Researcher: The target is a HicB-like antitoxin of toxin-antitoxin system domain-containing protein, with this sequence: MEKYTVVVEKGENGYYIAYVPSIPGCHTQAKTIRQLMERIREAIELCLECGMKPEQKTSFVGVRTVALDGHGTASPA

The starting nanobody is: EVQLVESGGGLVQPGGSLTLSCAASGFSVSIHAMAWYRQAPGKKRELVAGILSDGGTMYMDSVKGRFTISRDNAKNSVYLQMNSLRAEDTAVYYCAALIYDGGGKVYWGQGTLVTVSS

Modelled complex:
Amino acid sequence: MEKYTVVVEKGENGYYIAYVPSIPGCHTQAKTIRQLMERIREAIELCLECGMKPEQKTSFVGVRTVALDGHGTASPA
Amino acid sequence: EVQLVESGGGLVQPGGSLTLSCAASGFSVSIHAMAWYRQAPGKKRELVAGILSDGGTMYMDSVKGRFTISRDNAKNSVYLQMNSLRAEDTAVYYCAALIYDGGGKVYWGQGTLVTVSS
Repeated sequence: MEKYTVVVEKGENGYYIAYVPSIPGCHTQAKTIRQLMERIREAIELCLECGMKPEQKTSFVGVRTVALDGHGTASPA
Repeated sequence: EVQLVESGGGLVQPGGSLTLSCAASGFSVSIHAMAWYRQAPGKKRELVAGILSDGGTMYMDSVKGRFTISRDNAKNSVYLQMNSLRAEDTAVYYCAALIYDGGGKVYWGQGTLVTVSS
């Protein structure tokens, strides 16, 4: 059973957006996360059964955020 | 038997519009995932747009905002509205359906040629 990383974001108008980084063009949107996950699962199956092959030379490790304009203070507070 | 028949291709100038149609028989488009793929000469076939069983859609980045996939359940057909066409949109466009009948299988149409040229 292959696993695919799905990135979920919340867009304008309150819709949730999902895309699959390893499968170009594989994305969808929905009003709820539950509906979104059902839709993206089907989108993945459609892409794979249509012969799209994910490009894989890397493994997903995680997501990080980086703050810019680092006004780090010398104090802990 | 499952059949998909594309139509609506042709020659169009850059900036123009075309509507592709995919007439389906042997299954209902209303409950199956459908997609448009395209293949330009010497290139791999690529996803253009898809419509999922519940109506959710997906688009490749280069066509988002220009192309719209839709379906008409009464006519058992899927459409691709193509606006603001560019030379790089030139390809044979194929309709595909993912159908579960003892296991998932994709059925393809014969394709319709779209040429975008001055």

Modeller: Every structure and every change in binding here is predicted, not measured.

Researcher: Numbering sequentially along each chain, would you keep the binder's M58S variant or drop it?

Modeller: Drop it; predicted binding suffers badly. Met58, in CDR2, rests against the target's His27, Ala43 and Leu46. Serine gives no reliable pose, probably because it is too short and polar to cover that largely nonpolar patch.

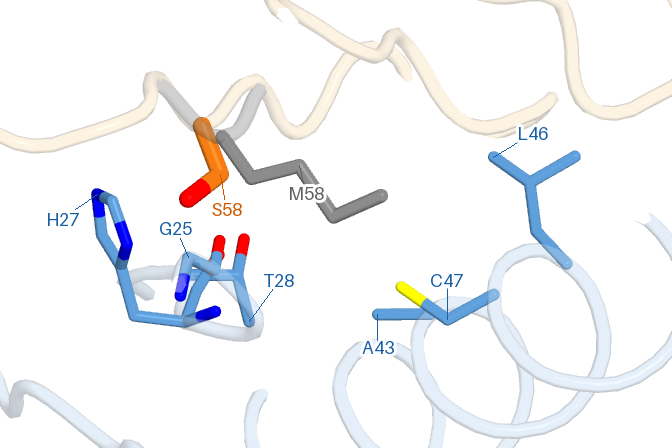
M58S overlaid on the earlier pose, with the old side chain gray, the new one orange and target residues, including His27, Ala43 and Leu46, blue. The close-ups each come from a single predicted structure, whose polar contacts are dashed; the discussion ignores those that don't recur across predictions.

Researcher: How would S53D change the binder's engagement with the target?

Modeller: It is predicted to weaken engagement. Ser53, in CDR2, hydrogen-bonds to the target's Glu42 through both backbone and side chain. Aspartate yields no dependable pose, plausibly because the neighbouring negative charges repel.

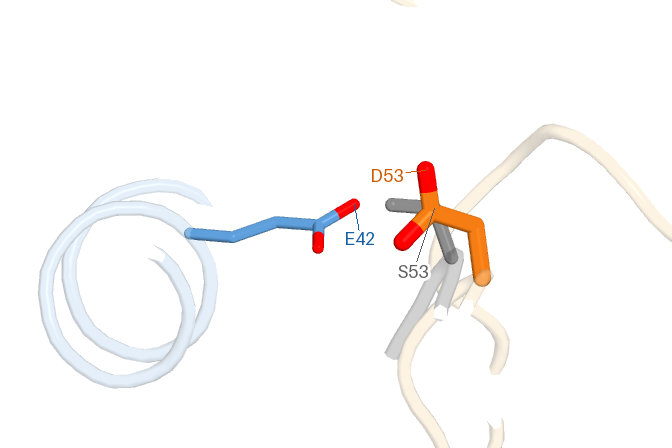
S53D overlaid on the earlier pose, beside target Glu42.

Researcher: How does G104P change affinity for the target?

Modeller: It raises predicted affinity, and this variant becomes the current lead. Gly104, in CDR3, only grazes the target's Glu49. Proline sits against it, and the binder's Tyr100 gains packing on target Glu45. Proline's ring adds surface and may also steady the loop.

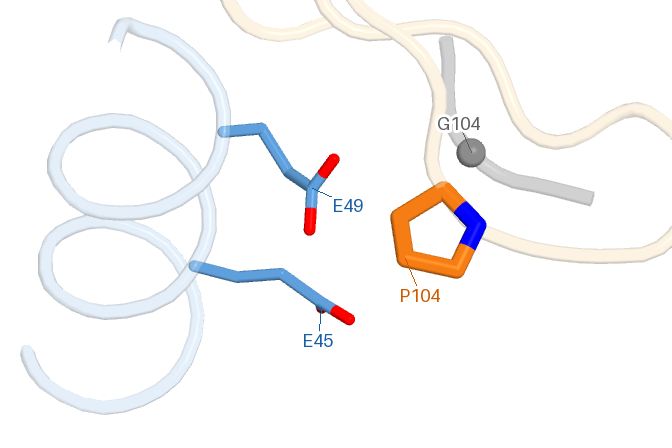
G104P with target Glu45 and Glu49.

Researcher: With L52K and Y59H, is binding tightened or loosened?

Modeller: Greatly loosened, by the look of the prediction. In CDR2, Leu52 lies against the target's Arg39, Glu42 and Ala43, while Tyr59 only brushes target His27. No convincing pose emerges. Lysine's positive charge beside Arg39 is a likely problem, but the replacements can't be judged separately.

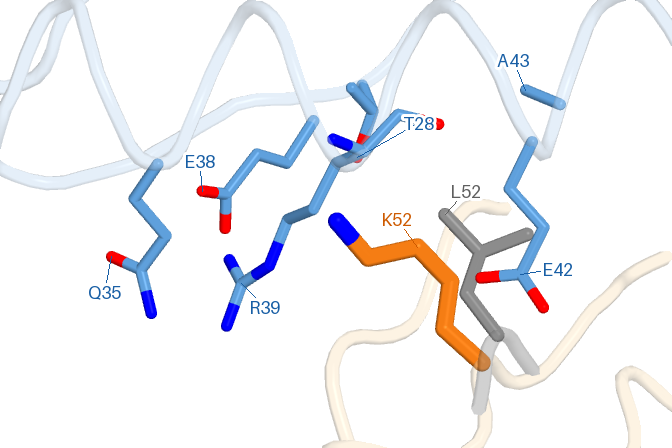
L52K overlaid on the earlier pose, near target Arg39, Glu42 and Ala43.

Researcher: Would you keep the variant with M34T and M58Y or drop it?

Modeller: Drop it; modelled binding suffers. CDR1 position 34 hardly reaches the target's Leu46 with either residue. Tyr58 retains methionine's contacts with target His27 and Ala43 but loses Leu46. A rigid ring may fit less well than a flexible chain, though M34T could also contribute.

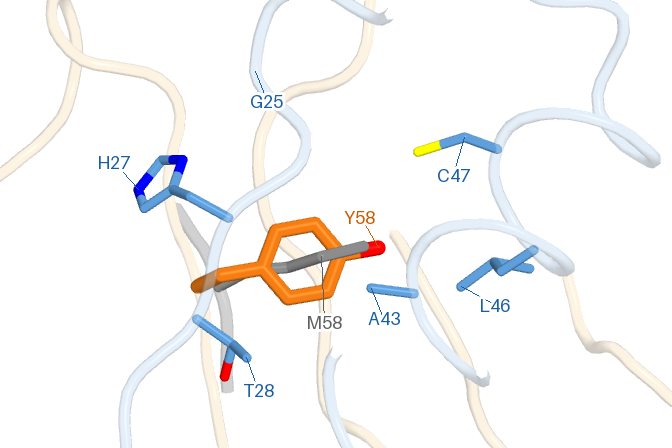
M58Y with target His27, Ala43 and Leu46.

Researcher: How would S53L change engagement?

Modeller: It weakens predicted engagement. The backbone hydrogen bond to the target's Glu42 survives, but leucine cannot make the one from serine's hydroxyl. That suggests the carboxylate prefers a side chain that donates hydrogen bonds.

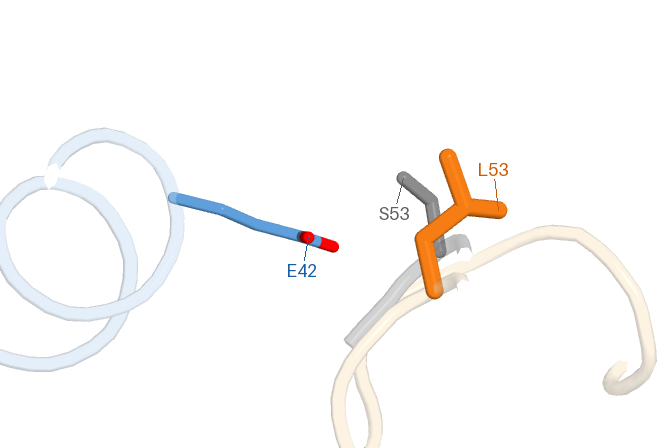
S53L beside target Glu42.

Researcher: How do L98F and Y100A change affinity?

Modeller: They are expected to lower it sharply. In CDR3, Leu98 nestles among the target's Glu45, Leu46 and Glu49, while the binder's Tyr100 leans on Glu45 and hydrogen-bonds to it. The variant cannot be placed reliably. Crowding by phenylalanine, loss of the tyrosine, or both could be responsible.

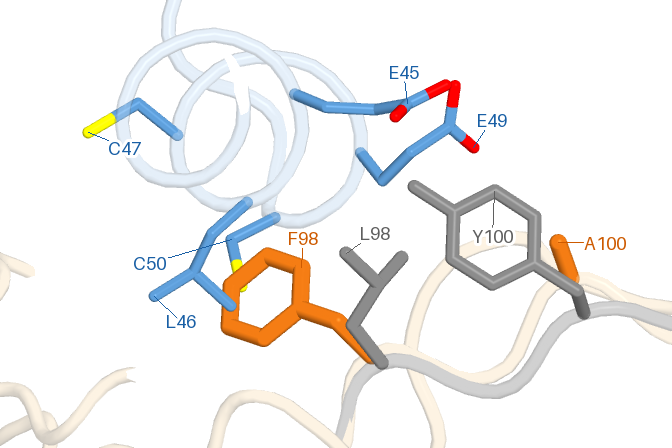
L98F and Y100A overlaid on the earlier pose, near target Glu45, Leu46 and Glu49.

Researcher: With V106K, is binding tightened or loosened?

Modeller: Seemingly neither, in the prediction, so the current lead keeps valine. Val106, in CDR3, contacts the target's Glu49 and Cys50; lysine instead forms a salt bridge with Glu49. Charge pairing may offset the lost packing, but the pose also differs, which blurs the comparison.

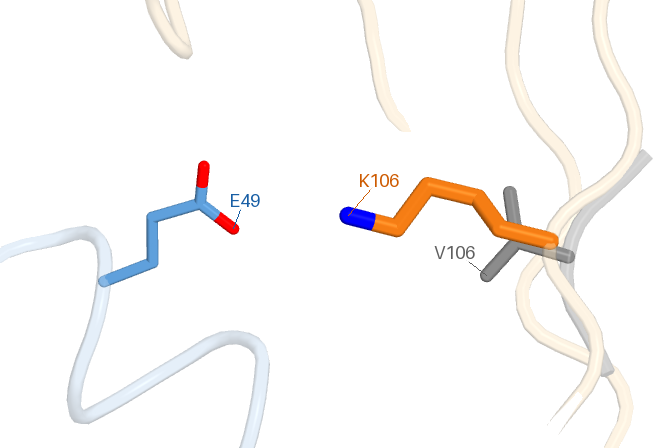
V106K beside target Glu49, with the old binder overlaid on the new pose.

Researcher: Would you keep the variant with I31T and S53R or drop it?

Modeller: Keep it; predicted binding improves, and both replacements enter the current lead. Position 31, in CDR1, has no consistent target contact before or after. Arg53 retains the backbone hydrogen bond to the target's Glu42, lies along that residue and forms a salt bridge with it. Opposite charges offer a plausible explanation, although this variant doesn't isolate the arginine.

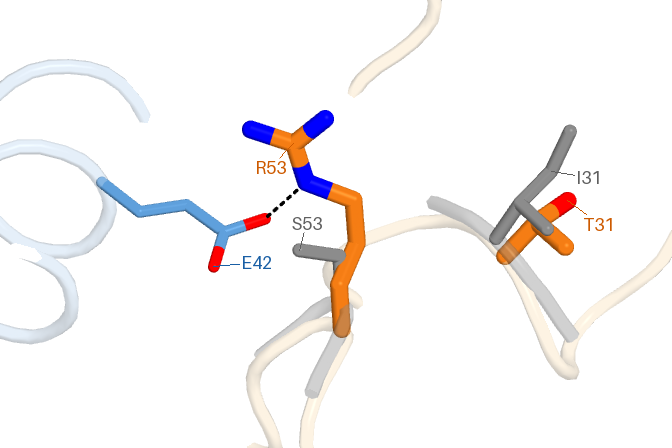
S53R and I31T, with target Glu42.

Researcher: How would L98V change engagement?

Modeller: It weakens modelled engagement. Valine still meets the target's Leu46 and Glu49 but no longer reaches Glu45, and the binder's Tyr100 loses its packing there too. Leucine's extra length appears to help CDR3 settle against this helix.

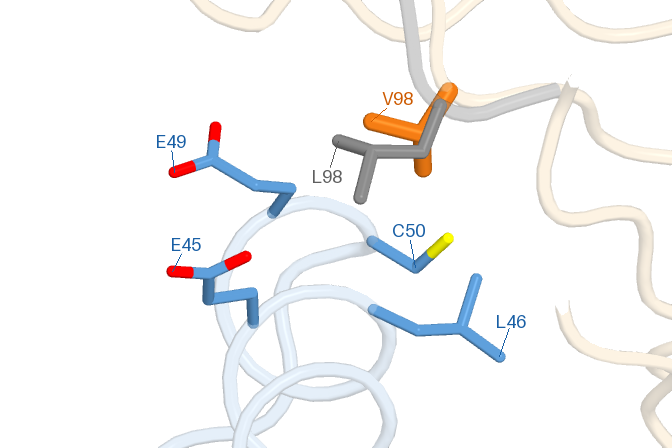
L98V with target Glu45, Leu46 and Glu49.

Researcher: How does S28T change affinity?

Modeller: Predicted affinity is about unchanged, and serine stays. Neither residue at this CDR1 position makes lasting contact with the target, so the added methyl group presumably has little to act on.

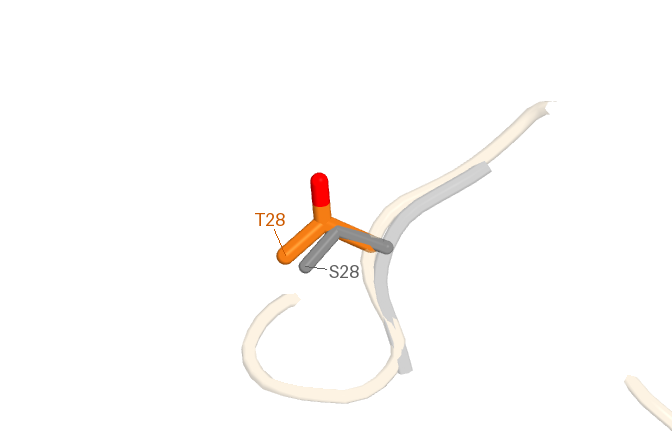
S28T, with no target residue close enough to be drawn.

Researcher: With R53N, is binding tightened or loosened?

Modeller: Loosened, going by the prediction. Asparagine preserves the backbone hydrogen bond and packing with the target's Glu42, but an ordinary hydrogen bond replaces the salt bridge. Since only this position changes, it supports the idea that arginine's positive charge matters.

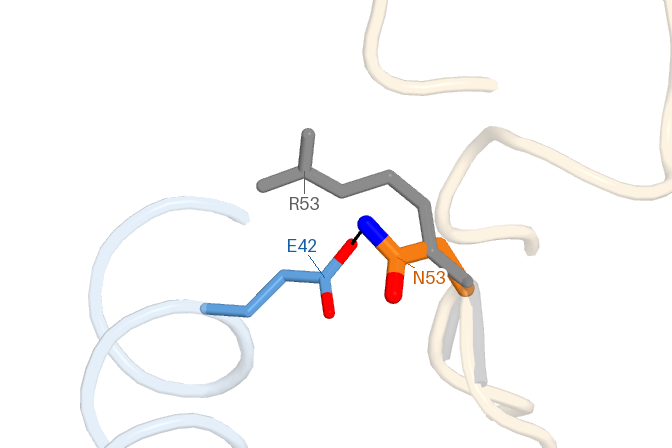
R53N beside target Glu42.

Researcher: Would you keep the variant with A33K and D54Q or drop it?

Modeller: Drop it; computed binding suffers heavily. Ala33, in CDR1, sits against the target's Glu42, while Asp54, in CDR2, touches target Arg39 and forms a salt bridge with it. The variant has no trustworthy pose. Lysine may be too large and glutamine lacks the charge, but their shares are unresolved.

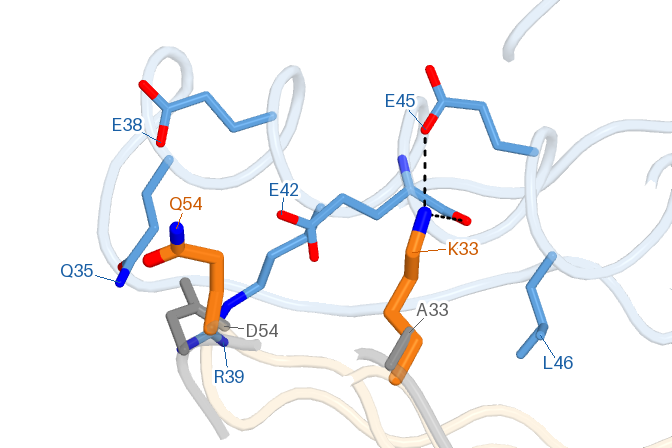
A33K and D54Q with target Arg39, Glu42 and Leu46.

Researcher: How would A33Y alone change engagement?

Modeller: It is predicted to weaken engagement greatly. Alanine's methyl group fits against the target's Glu42, whereas tyrosine leaves no credible pose. The likely reading is that the helix passes too close to admit a large ring.

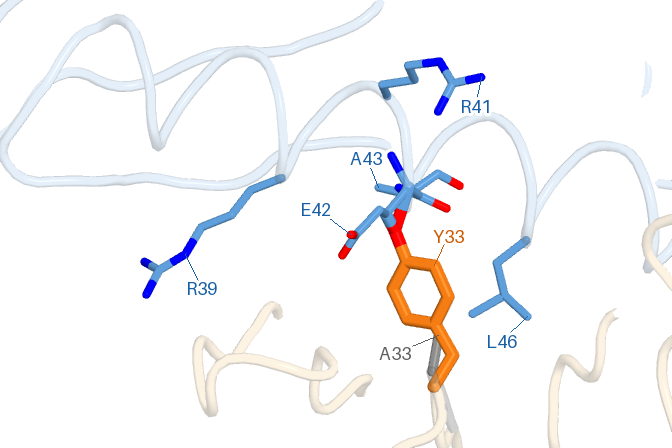
A33Y with target Glu42, Ala43 and Leu46.

Researcher: How does L52F change affinity?

Modeller: It raises predicted affinity, so Phe52 joins the current lead. The ring keeps leucine's contacts with the target's Arg39, Glu42 and Ala43 and extends to Thr28 on a strand, probably filling the space more completely.

Other contacts adjust too. Framework Tyr37 gains a hydrogen bond to the backbone of target Leu46 and packing on Glu49, while leaving target Met52. Framework Leu47 now meets target Leu46, and the binder's Leu98 lets go of Leu46 and Glu49. The benefit may reflect this whole rearrangement.

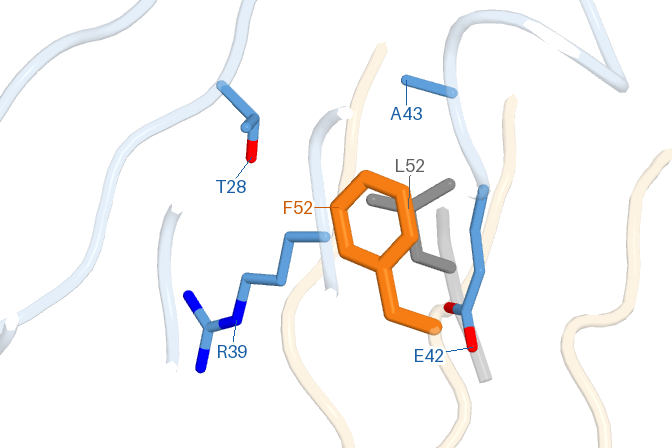
L52F with target Thr28, Arg39, Glu42 and Ala43.

Researcher: With F52Q, is binding tightened or loosened?

Modeller: Loosened, as modelled. Glutamine hydrogen-bonds to the target's Thr28, Glu42 and the backbone of Arg39, but packs only against Arg39. The pose shifts: the binder's Leu98, Tyr100 and Pro104 gain contacts while its Tyr37 and Leu47 lose some. Polar groups must shed water to pair up, which may be why these hydrogen bonds don't make up for the ring.

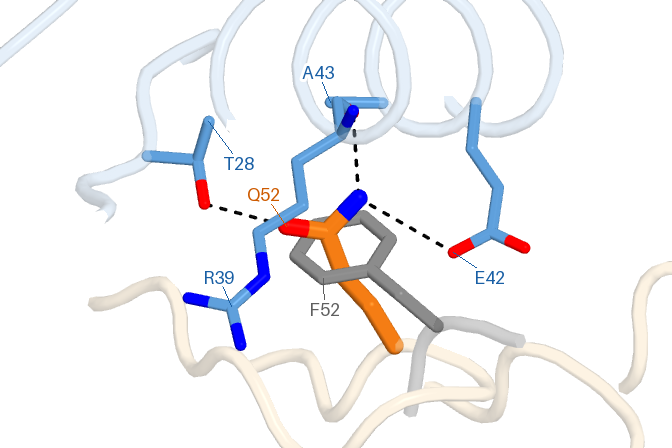
F52Q with target Thr28, Arg39, Glu42 and Ala43.

Researcher: Would you keep the variant with A35R and Y100M or drop it?

Modeller: Drop it; predicted binding suffers severely. Ala35, in CDR1, abuts the target's Leu46, while the binder's Tyr100 now only skims target Glu45. No reliable pose results. A long, charged arginine against leucine seems the likelier culprit, though Y100M cannot be cleared.

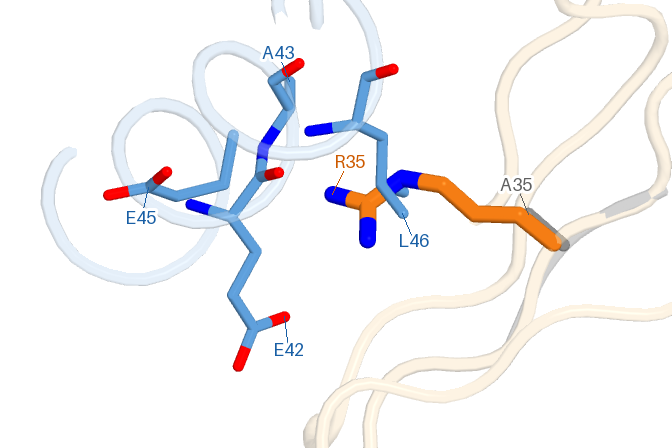
A35R overlaid on the earlier pose, near target Glu42, Glu45 and Leu46.

Researcher: How would A33V and D54H change engagement?

Modeller: They greatly weaken predicted engagement. Val33 touches the target's Leu46 as well as Glu42. His54, however, gives up aspartate's hydrogen bond to target Gln35 and its salt bridge and packing with Arg39, leaving only glancing contacts. The binder's Arg53 also loses its backbone hydrogen bond and packing with Glu42. Either replacement might be unseating CDR2.

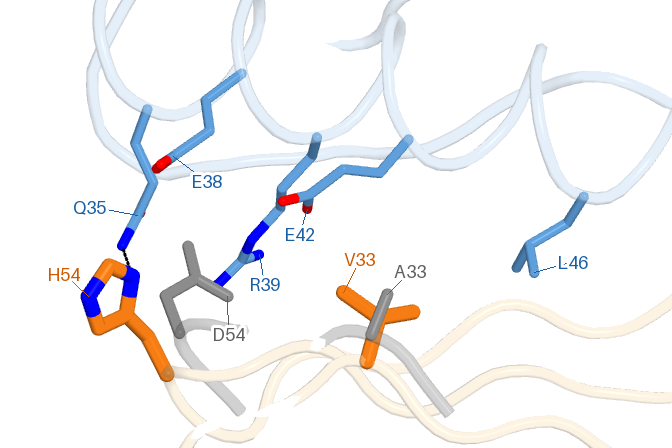
D54H and A33V with target Gln35, Arg39, Glu42 and Leu46.

Researcher: How does L98I change affinity?

Modeller: It is expected to lower it. In the current lead, Leu98 rests on the target's Glu42 and Glu45. Isoleucine meets Glu45 and Leu46 instead, and framework Trp108 loses its hydrogen bond to target Glu49. The side chains are the same size, so branching next to the backbone, as in valine, may fit poorly here.

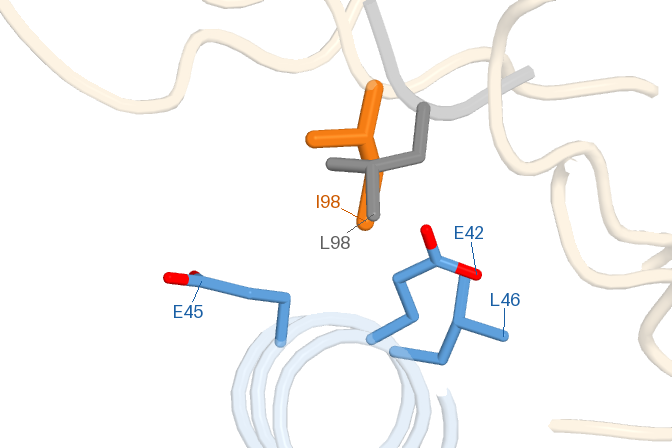
L98I with target Glu42, Glu45 and Leu46.

Researcher: Which variant is best overall?

Modeller: The one carrying I31T, L52F, S53R and G104P. It is predicted to bind far better than the starting design, with moderate confidence in the modelled interface. Its sequence is: EVQLVESGGGLVQPGGSLTLSCAASGFSVSTHAMAWYRQAPGKKRELVAGIFRDGGTMYMDSVKGRFTISRDNAKNSVYLQMNSLRAEDTAVYYCAALIYDGGPKVYWGQGTLVTVSS

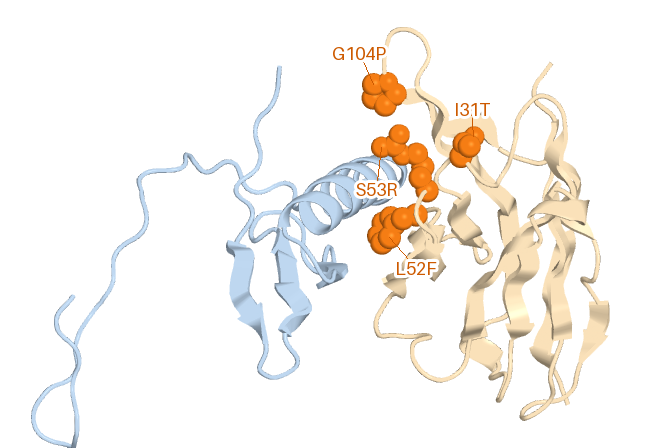
The whole final complex, with the target pale blue, the binder pale orange and side chains that differ from the start as orange spheres.

Researcher: What does this target want from a binder?

Modeller: The predictions favor close packing along the target's helix from Gln35 to Cys50, with matched charges in CDR2. That means an aromatic ring at binder position 52 reaching target Thr28, arginine at 53 for target Glu42, and probably aspartate at 54 for target Arg39 and Gln35.

Elsewhere on the binder, they favor flexible, nonpolar methionine at 58, leucine at 98, proline at 104 and small alanines at 33 and 35, though the evidence for 35 and 54 comes only from paired replacements. Framework Tyr37, Leu47, Met60 and Trp108, with CDR3's Val106, cover the target from Leu46 to Met52.

They argue against bulk at binder position 33 and probably 35, acidic or purely nonpolar residues at 53, serine at 58, valine or isoleucine at 98, and trading the ring at 52 for a polar side chain, even one that adds hydrogen bonds.